# Binding the strands and loops of an IrrE N-terminal-like domain

The surface covered by this binder is a patch of β-strands bordered by loops, with a little helix at one edge. It belongs to an IrrE N-terminal-like domain-containing protein from Thermoanaerobacteraceae. The 91-residue minibinder meets it mainly through helices 3 and 4.

Target sequence: MNIKTIAEEIYNMYHTRDPREIVNYMGGVVVYTNHLDNNILGLSTVTNNNLWIIGVNSKIHNSQLVRFVIAHEIGHKVLHGLSSDTFLKRNTLFNLGKLENQADEFALNLLYSDEDLKDILEYVGSELFCTAFKINHSVFEKVVRERLLKSEI

Starting binder sequence: MKSLSGLLFEVGIDFESDDYVDEVKEIVERIYDKYGDDDELIVEALEVLRDELIDAYFDFQEEGNEEQAAKALDAAIIVLGYIRRQVYKNQ

All structures and changes in binding described here are computed predictions, not laboratory measurements. Each variant is compared with its parent, the best design at that point.

## Helix 3 and the neighboring strands

The sequence containing Val43→Pro + Asp51→Pro + Asp55→Glu is predicted to bind far more loosely and is dropped. In the parent, binder Val43 rests on target Phe87, Asp51 hydrogen-bonds to target Asn48, and Asp55 grazes target Asn49. The variant has no reliable bound structure. Proline lacks the backbone NH that a helix needs, so damage to helix 3 is a plausible cause.

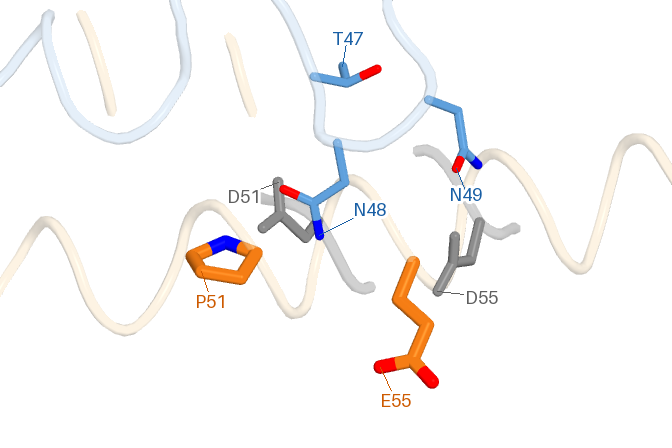
Asp51→Pro and Asp55→Glu, with old side chains gray and new ones orange, lie beside target Thr47, Asn48 and Asn49 in blue. Here and below, any dashes link polar atoms that lie close in one sampled model; some don't hold up in repeat predictions, and the text doesn't count them.

Computationally, the binder carrying Phe58→Asp binds comparably to the parent, which stays. The phenyl ring lies against target Asn49 and Leu51, whereas aspartate hydrogen-bonds to Asn49. A polar contact may make up for lost packing here.

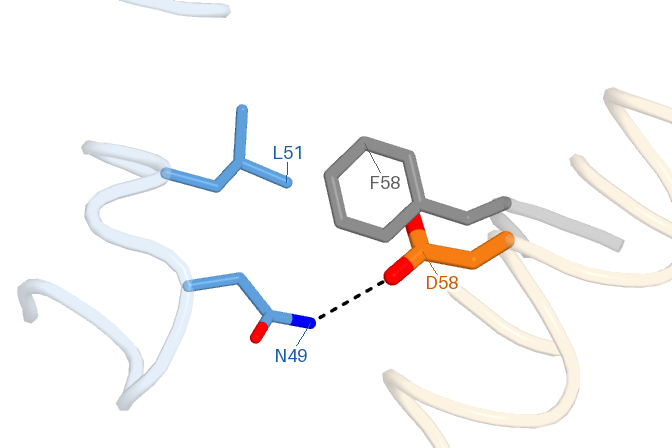
Phe58→Asp is shown with target Asn49 and Leu51.

The Glu40→Asp + Val43→Ile + Leu73→Phe variant's modelled grip is far looser than before, and it is set aside. Binder Glu40 and Val43 originally touch target Phe87, while Leu73, on helix 4, meets target Val31. Each substitution keeps its chemical class, yet together they leave the binder without a dependable placement.

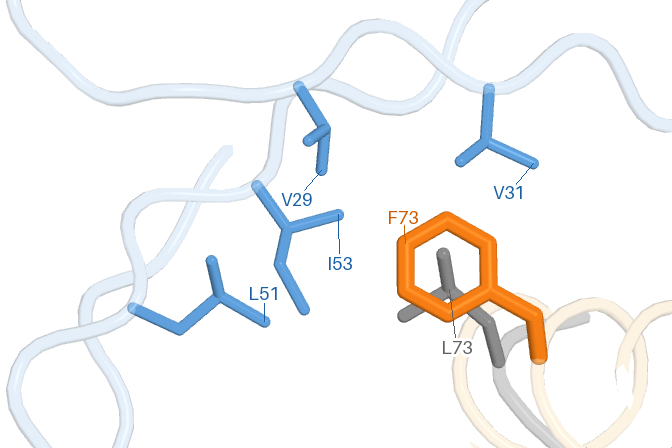
Leu73→Phe is shown among target Val29, Val31, Leu51 and Ile53.

With Leu73→Phe alone, affinity is estimated to be far lower than the parent's, so leucine stays. Again no convincing complex emerges, making this substitution sufficient to account for the previous loss. The space against target Val31 probably accepts leucine but not a larger, rigid ring.

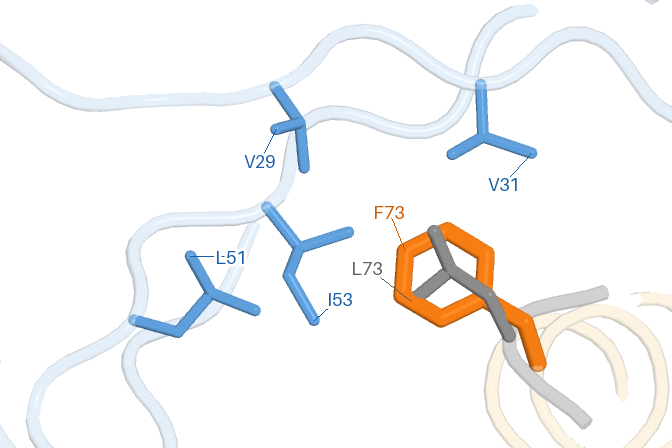
The single substitution Leu73→Phe appears with target Val29, Val31, Leu51 and Ile53.

Once Arg50→Tyr + Asp51→Ile + Phe58→Gln is introduced, the predicted interaction weakens greatly, and the parent is retained. Binder Arg50 originally hydrogen-bonds to the backbone of target Ser84, Asp51 bonds to target Asn48, and Phe58 covers target Asn49 and Leu51. The variant's position is uncertain. Losing the polar links to these loops could matter, but no substitution can be singled out.

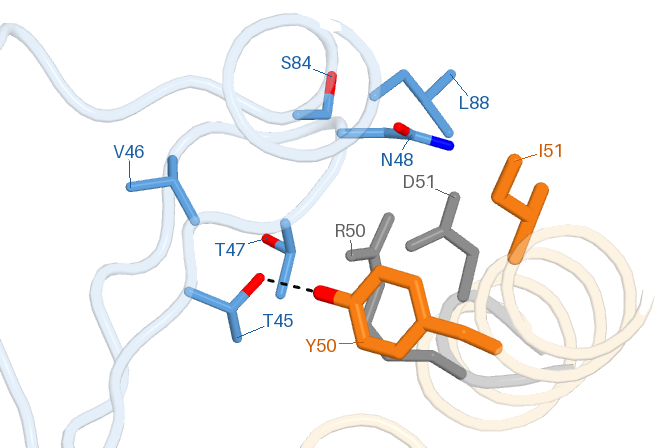
Arg50→Tyr and Asp51→Ile appear with target Thr45, Val46, Thr47, Asn48, Ser84 and Leu88.

## Helix 4 against the strand face

With Ile77→Val, the design is predicted to become a much tighter binder, and it is the new parent. Isoleucine touches target Val31, Ile53 and Gly55. Valine, shorter by one carbon, keeps the Val31 contact, and binder Leu73 now reaches target Val29. The smaller hydrophobic side chain may let the helix settle better onto the strands.

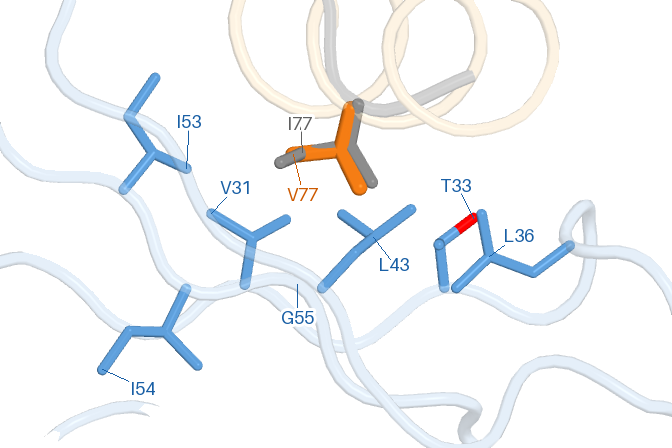
Ile77→Val is shown with target residues including Val31, Ile53 and Gly55.

The sequence containing Val77→Ser is expected to bind far more loosely, so valine stays. Where valine sits against target Val31, serine gives no trustworthy bound arrangement. It is probably too small and polar for this surface, since burying a hydroxyl without a partner is costly.

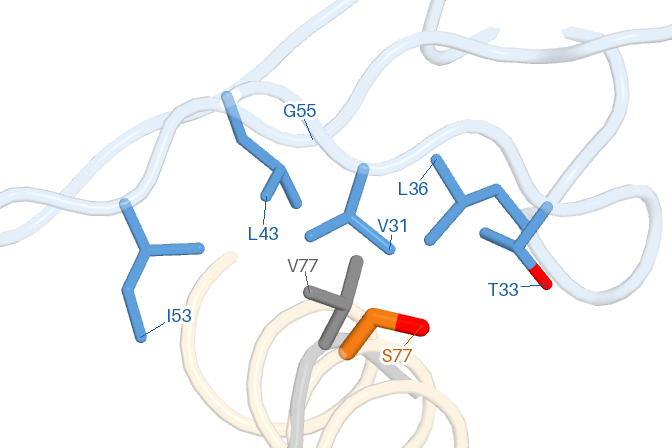
Val77→Ser, laid onto the parent's pose, appears with target Val31, Thr33, Leu36, Leu43, Ile53 and Gly55.

Computationally, the binder carrying Val43→Ala + Asp55→Pro + Arg84→Gln compares very unfavorably with the parent and is discarded. Binder Val43 and Asp55 only brush the target in the parent, while Arg84 lies along target Ile40 and Leu43 and hydrogen-bonds to the Gly42 backbone. The variant cannot be placed reliably. A proline in helix 3 and the loss of arginine's contacts are both possible causes.

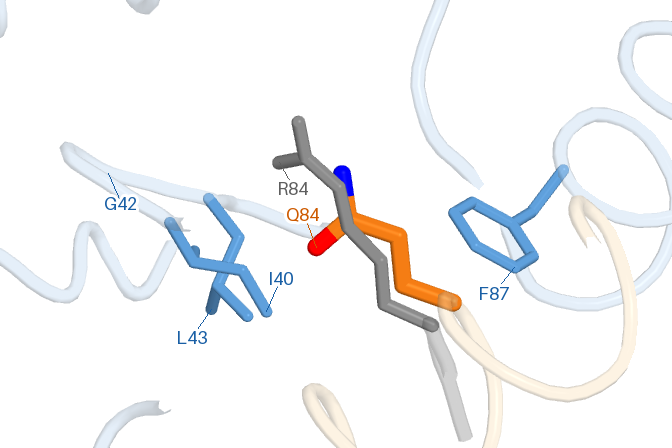
Arg84→Gln is shown with target Ile40, Gly42, Leu43 and Phe87.

The Ala76→Val variant's affinity is estimated to be higher than the parent's, and it is carried forward. Alanine makes no consistent target contact, whereas valine just reaches target Ile53. Neighboring binder Val77 gains contacts with target Leu36 and Gly55, although binder Ile54 loses target Ile53. The benefit may come from how the helix sits as much as from the added bulk.

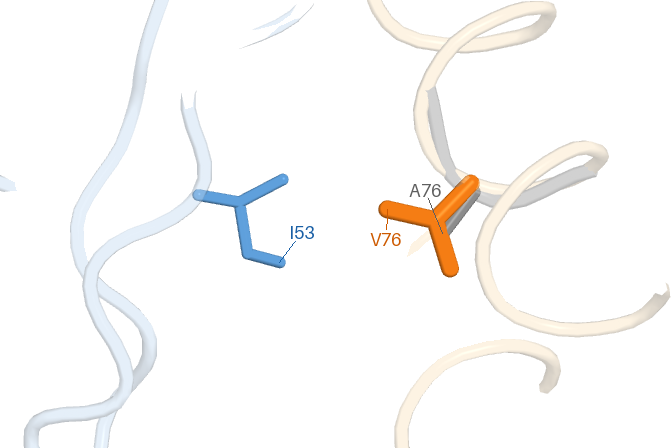
Ala76→Val is shown beside target Ile53.

## A binder loop away from the interface

Once Ser17→Asn is introduced, the modelled interaction persists essentially unaltered, and serine is kept. Neither side chain holds a contact with the target, so this exchange of small polar residues presumably has little to act on.

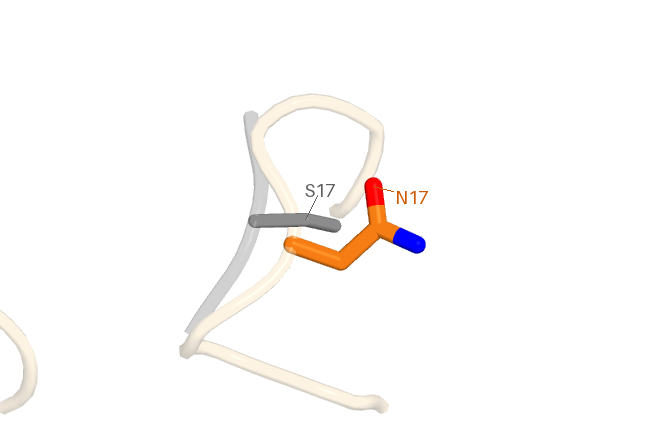
Ser17→Asn has no target residue close enough to be drawn.

## The strand face and its borders

With Glu47→Gln + Phe58→Tyr + Val77→Ile, the design is predicted to become a much weaker binder and is dropped. Binder Glu47 has a salt bridge to target Lys89 in the parent, while glutamine only skims target Asp85 and Leu88. Binder Tyr58 keeps target Asn49 but trades Leu51 for a hydrogen bond to Thr47. Binder Ile77 adds target Leu43 and Ile53 to valine's contacts, yet Leu73 loses target Val29. This fits the idea that isoleucine props the helix away from the strands, although the other substitutions may contribute.

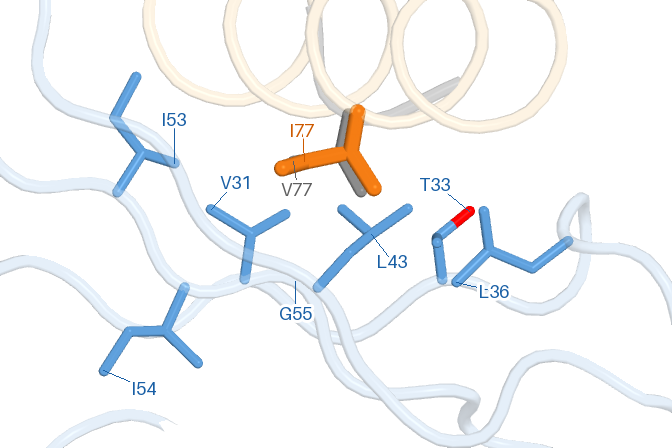
Val77→Ile appears with target residues including Val31, Leu36, Leu43 and Ile53.

The sequence containing Leu73→Ala is computed to bind more loosely, so leucine remains. Leucine spans target Val29, Val31 and Ile53, while alanine scarcely reaches the latter two. The salt bridge from binder Glu47 to target Lys89 also disappears. Taken with the phenylalanine result, this suggests that position 73 needs a hydrophobic side chain of intermediate size.

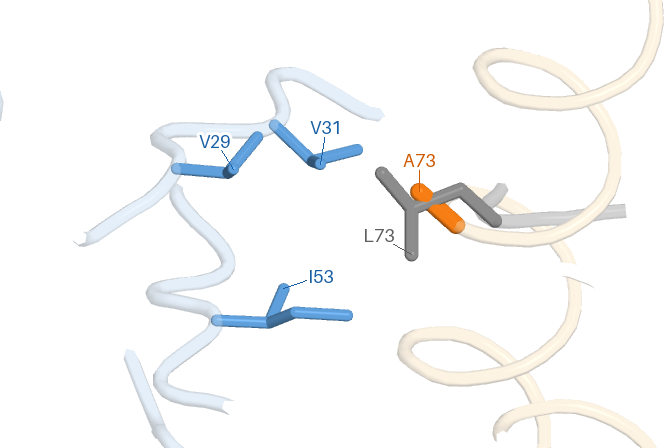
Leu73→Ala is shown with target Val29, Val31 and Ile53.

Computationally, the binder carrying Asp33→Glu + Ile54→Ala + Asp74→Glu binds more favorably than the parent and replaces it. Binder position 33 has no lasting target contact with either side chain, and Ala54 touches target Thr47 as isoleucine does. The longer Glu74 keeps the hydrogen bond to target Thr33 and adds packing against it. Binder Arg50 also gains contact with target Thr47 and Ser84, including a hydrogen bond to the Ser84 backbone. Extra reach at 74 or extra room at 54 could be responsible, but neither is tested alone.

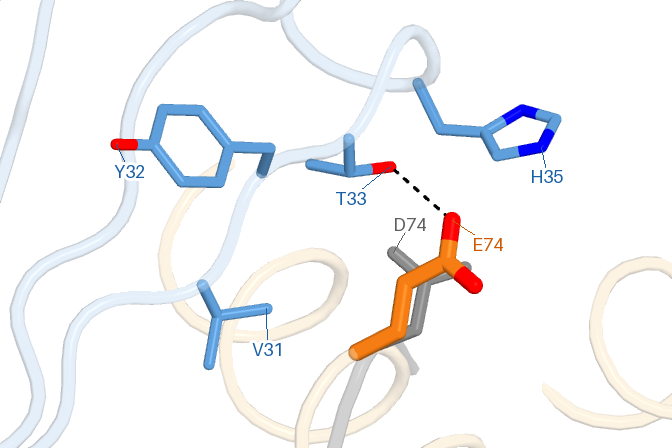
Asp74→Glu is shown with target Val31, Tyr32, Thr33 and His35.

## The rim of the interface

The Glu40→Gln + Arg84→Val + Arg85→Lys variant's predicted grip is about as tight as before, and the parent stands. Binder Gln40 picks up a contact with target Phe87, Val84 keeps target Leu43 but loses Ile40, and Lys85 preserves the salt bridge to target Asp37. Arginine appears replaceable at both sites, though gains and losses may cancel.

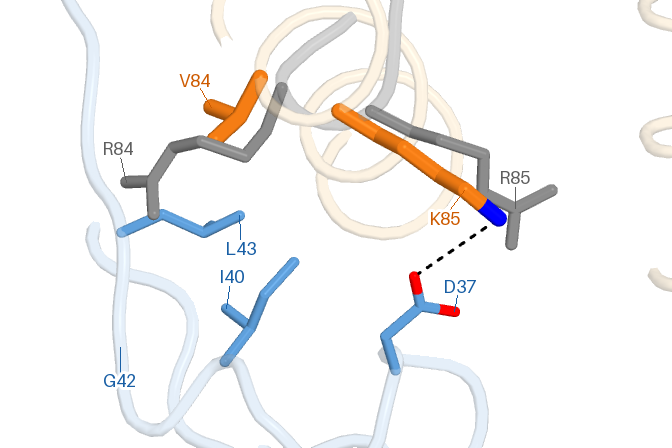
Arg84→Val and Arg85→Lys appear with target Asp37, Ile40, Gly42 and Leu43.

The Gln61→Glu + Leu80→Gln + Arg85→Gln variant's affinity is estimated to be close to the parent's, and it is not adopted. Binder position 61 stays out of steady contact. Like leucine, Gln80 lies on target Leu43 and Thr45, and its amide adds hydrogen bonds to target Thr45 and Asp85. Neutral binder Gln85 gives up the salt bridge to target Asp37. The new bonds may offset this loss, or the bridge may contribute little.

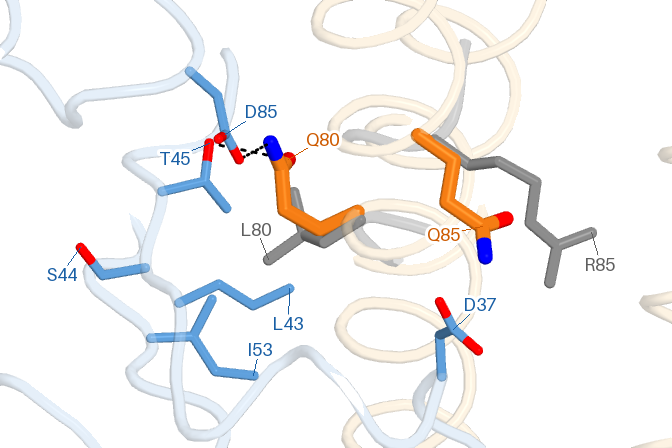
Leu80→Gln and Arg85→Gln appear with target Asp37, Leu43, Ser44, Thr45, Ile53 and Asp85.

Once Phe58→Leu is introduced, the computed interaction is little changed, and phenylalanine stays. Leucine makes only glancing contact with target Asn49 and Leu51, where the ring sits snugly. As with aspartate, the result suggests that this aromatic packing is dispensable.

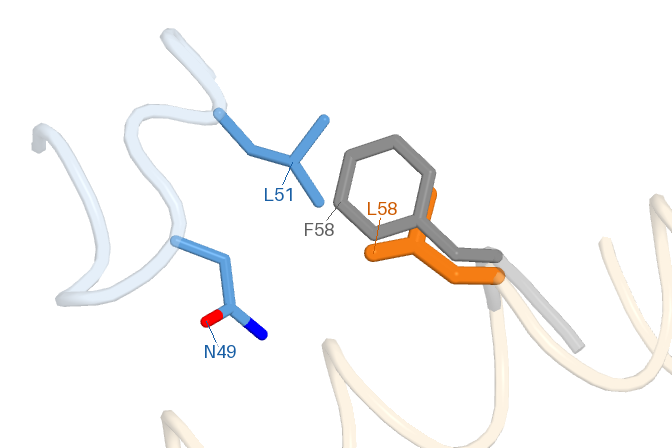
Phe58→Leu is shown with target Asn49 and Leu51.

With Arg84→Lys, the design is expected to be neither a tighter nor a weaker binder, so arginine is retained. Both side chains lie across target Ile40 and Leu43, and lysine adds a hydrogen bond to the target Gly42 backbone. Their similar hydrocarbon stems probably do the same job.

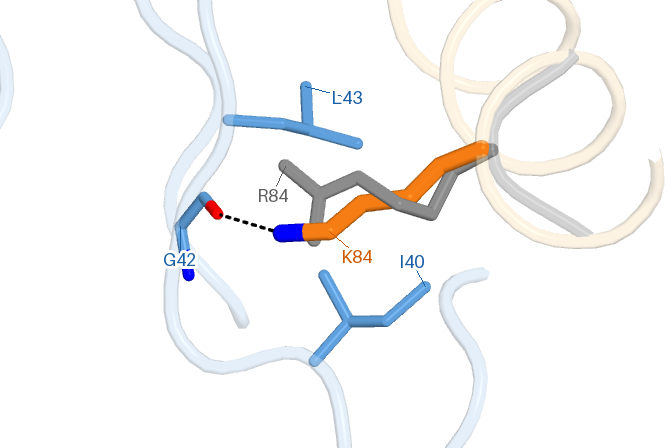
Arg84→Lys is shown with target Ile40, Gly42 and Leu43.

The sequence containing Glu47→Asp + Arg85→Phe + Tyr88→Ile is predicted to bind more loosely and is not kept. Binder Asp47 remains near the like charge of target Asp85 but gains a salt bridge to target Lys89. Binder Phe85 loses the bridge to target Asp37, and Ile88 loses tyrosine's contact with target Leu96. Releasing both contacts near the end of helix 4 may explain the decline, although the individual effects are unresolved.

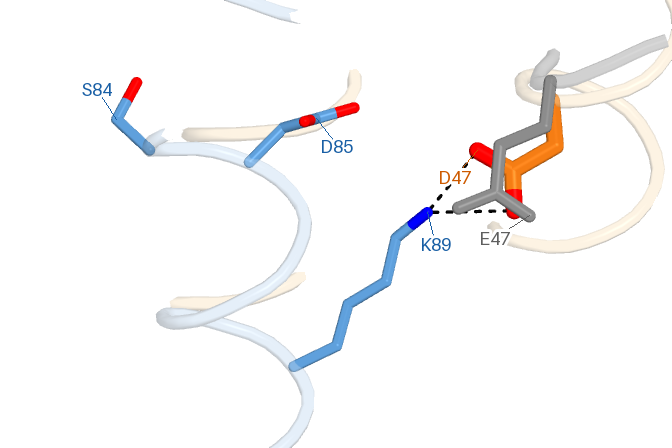
Glu47→Asp is shown with target Ser84, Asp85 and Lys89.

## The whole interface

The best design carries Asp33→Glu + Ile54→Ala + Asp74→Glu + Ala76→Val + Ile77→Val. Its predicted binding is far better than that of the starting design, and its interface is modelled with confidence.

Final binder sequence: MKSLSGLLFEVGIDFESDDYVDEVKEIVERIYEKYGDDDELIVEALEVLRDELADAYFDFQEEGNEEQAAKALEAVVIVLGYIRRQVYKNQ

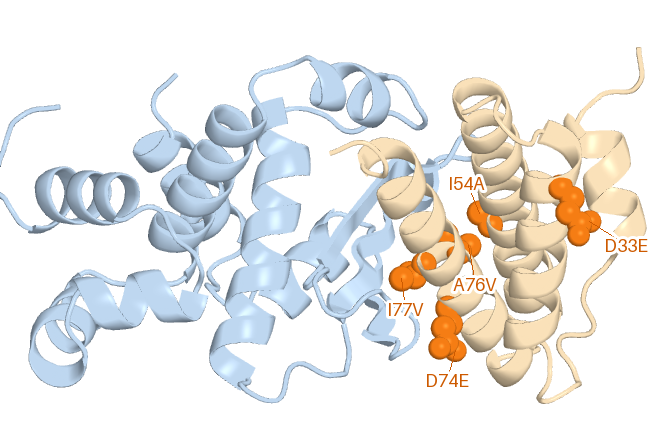
The final complex shows the target in pale blue and the binder in pale orange, with side chains that differ from the start as orange spheres.

The predictions favor, above all, well-sized hydrophobic side chains where helix 4 crosses target Val29, Val31 and Ile53. Binder position 73 prefers leucine to phenylalanine or alanine, position 77 prefers valine to isoleucine or serine, and position 76 prefers valine to alanine. Binder Glu74 against target Thr33 and Ala54 against target Thr47 are favored too, but only as part of a group with Glu33.

Around this center, the favored design has binder Arg50 and Asp51 hydrogen-bonding to target loops, Arg85 pairing with target Asp37, and Tyr88 resting on target Leu96, though none is shown to be essential alone. The rim allows more choice: position 58 accepts aspartate or leucine, 84 accepts lysine, and 80 accepts glutamine in the combination tried.

The predictions argue against overfilling or underfilling positions 73 and 77. More tentatively, they discourage prolines in helix 3 and the removal of neighboring contacts together, at 50 and 51 or at 85 and 88.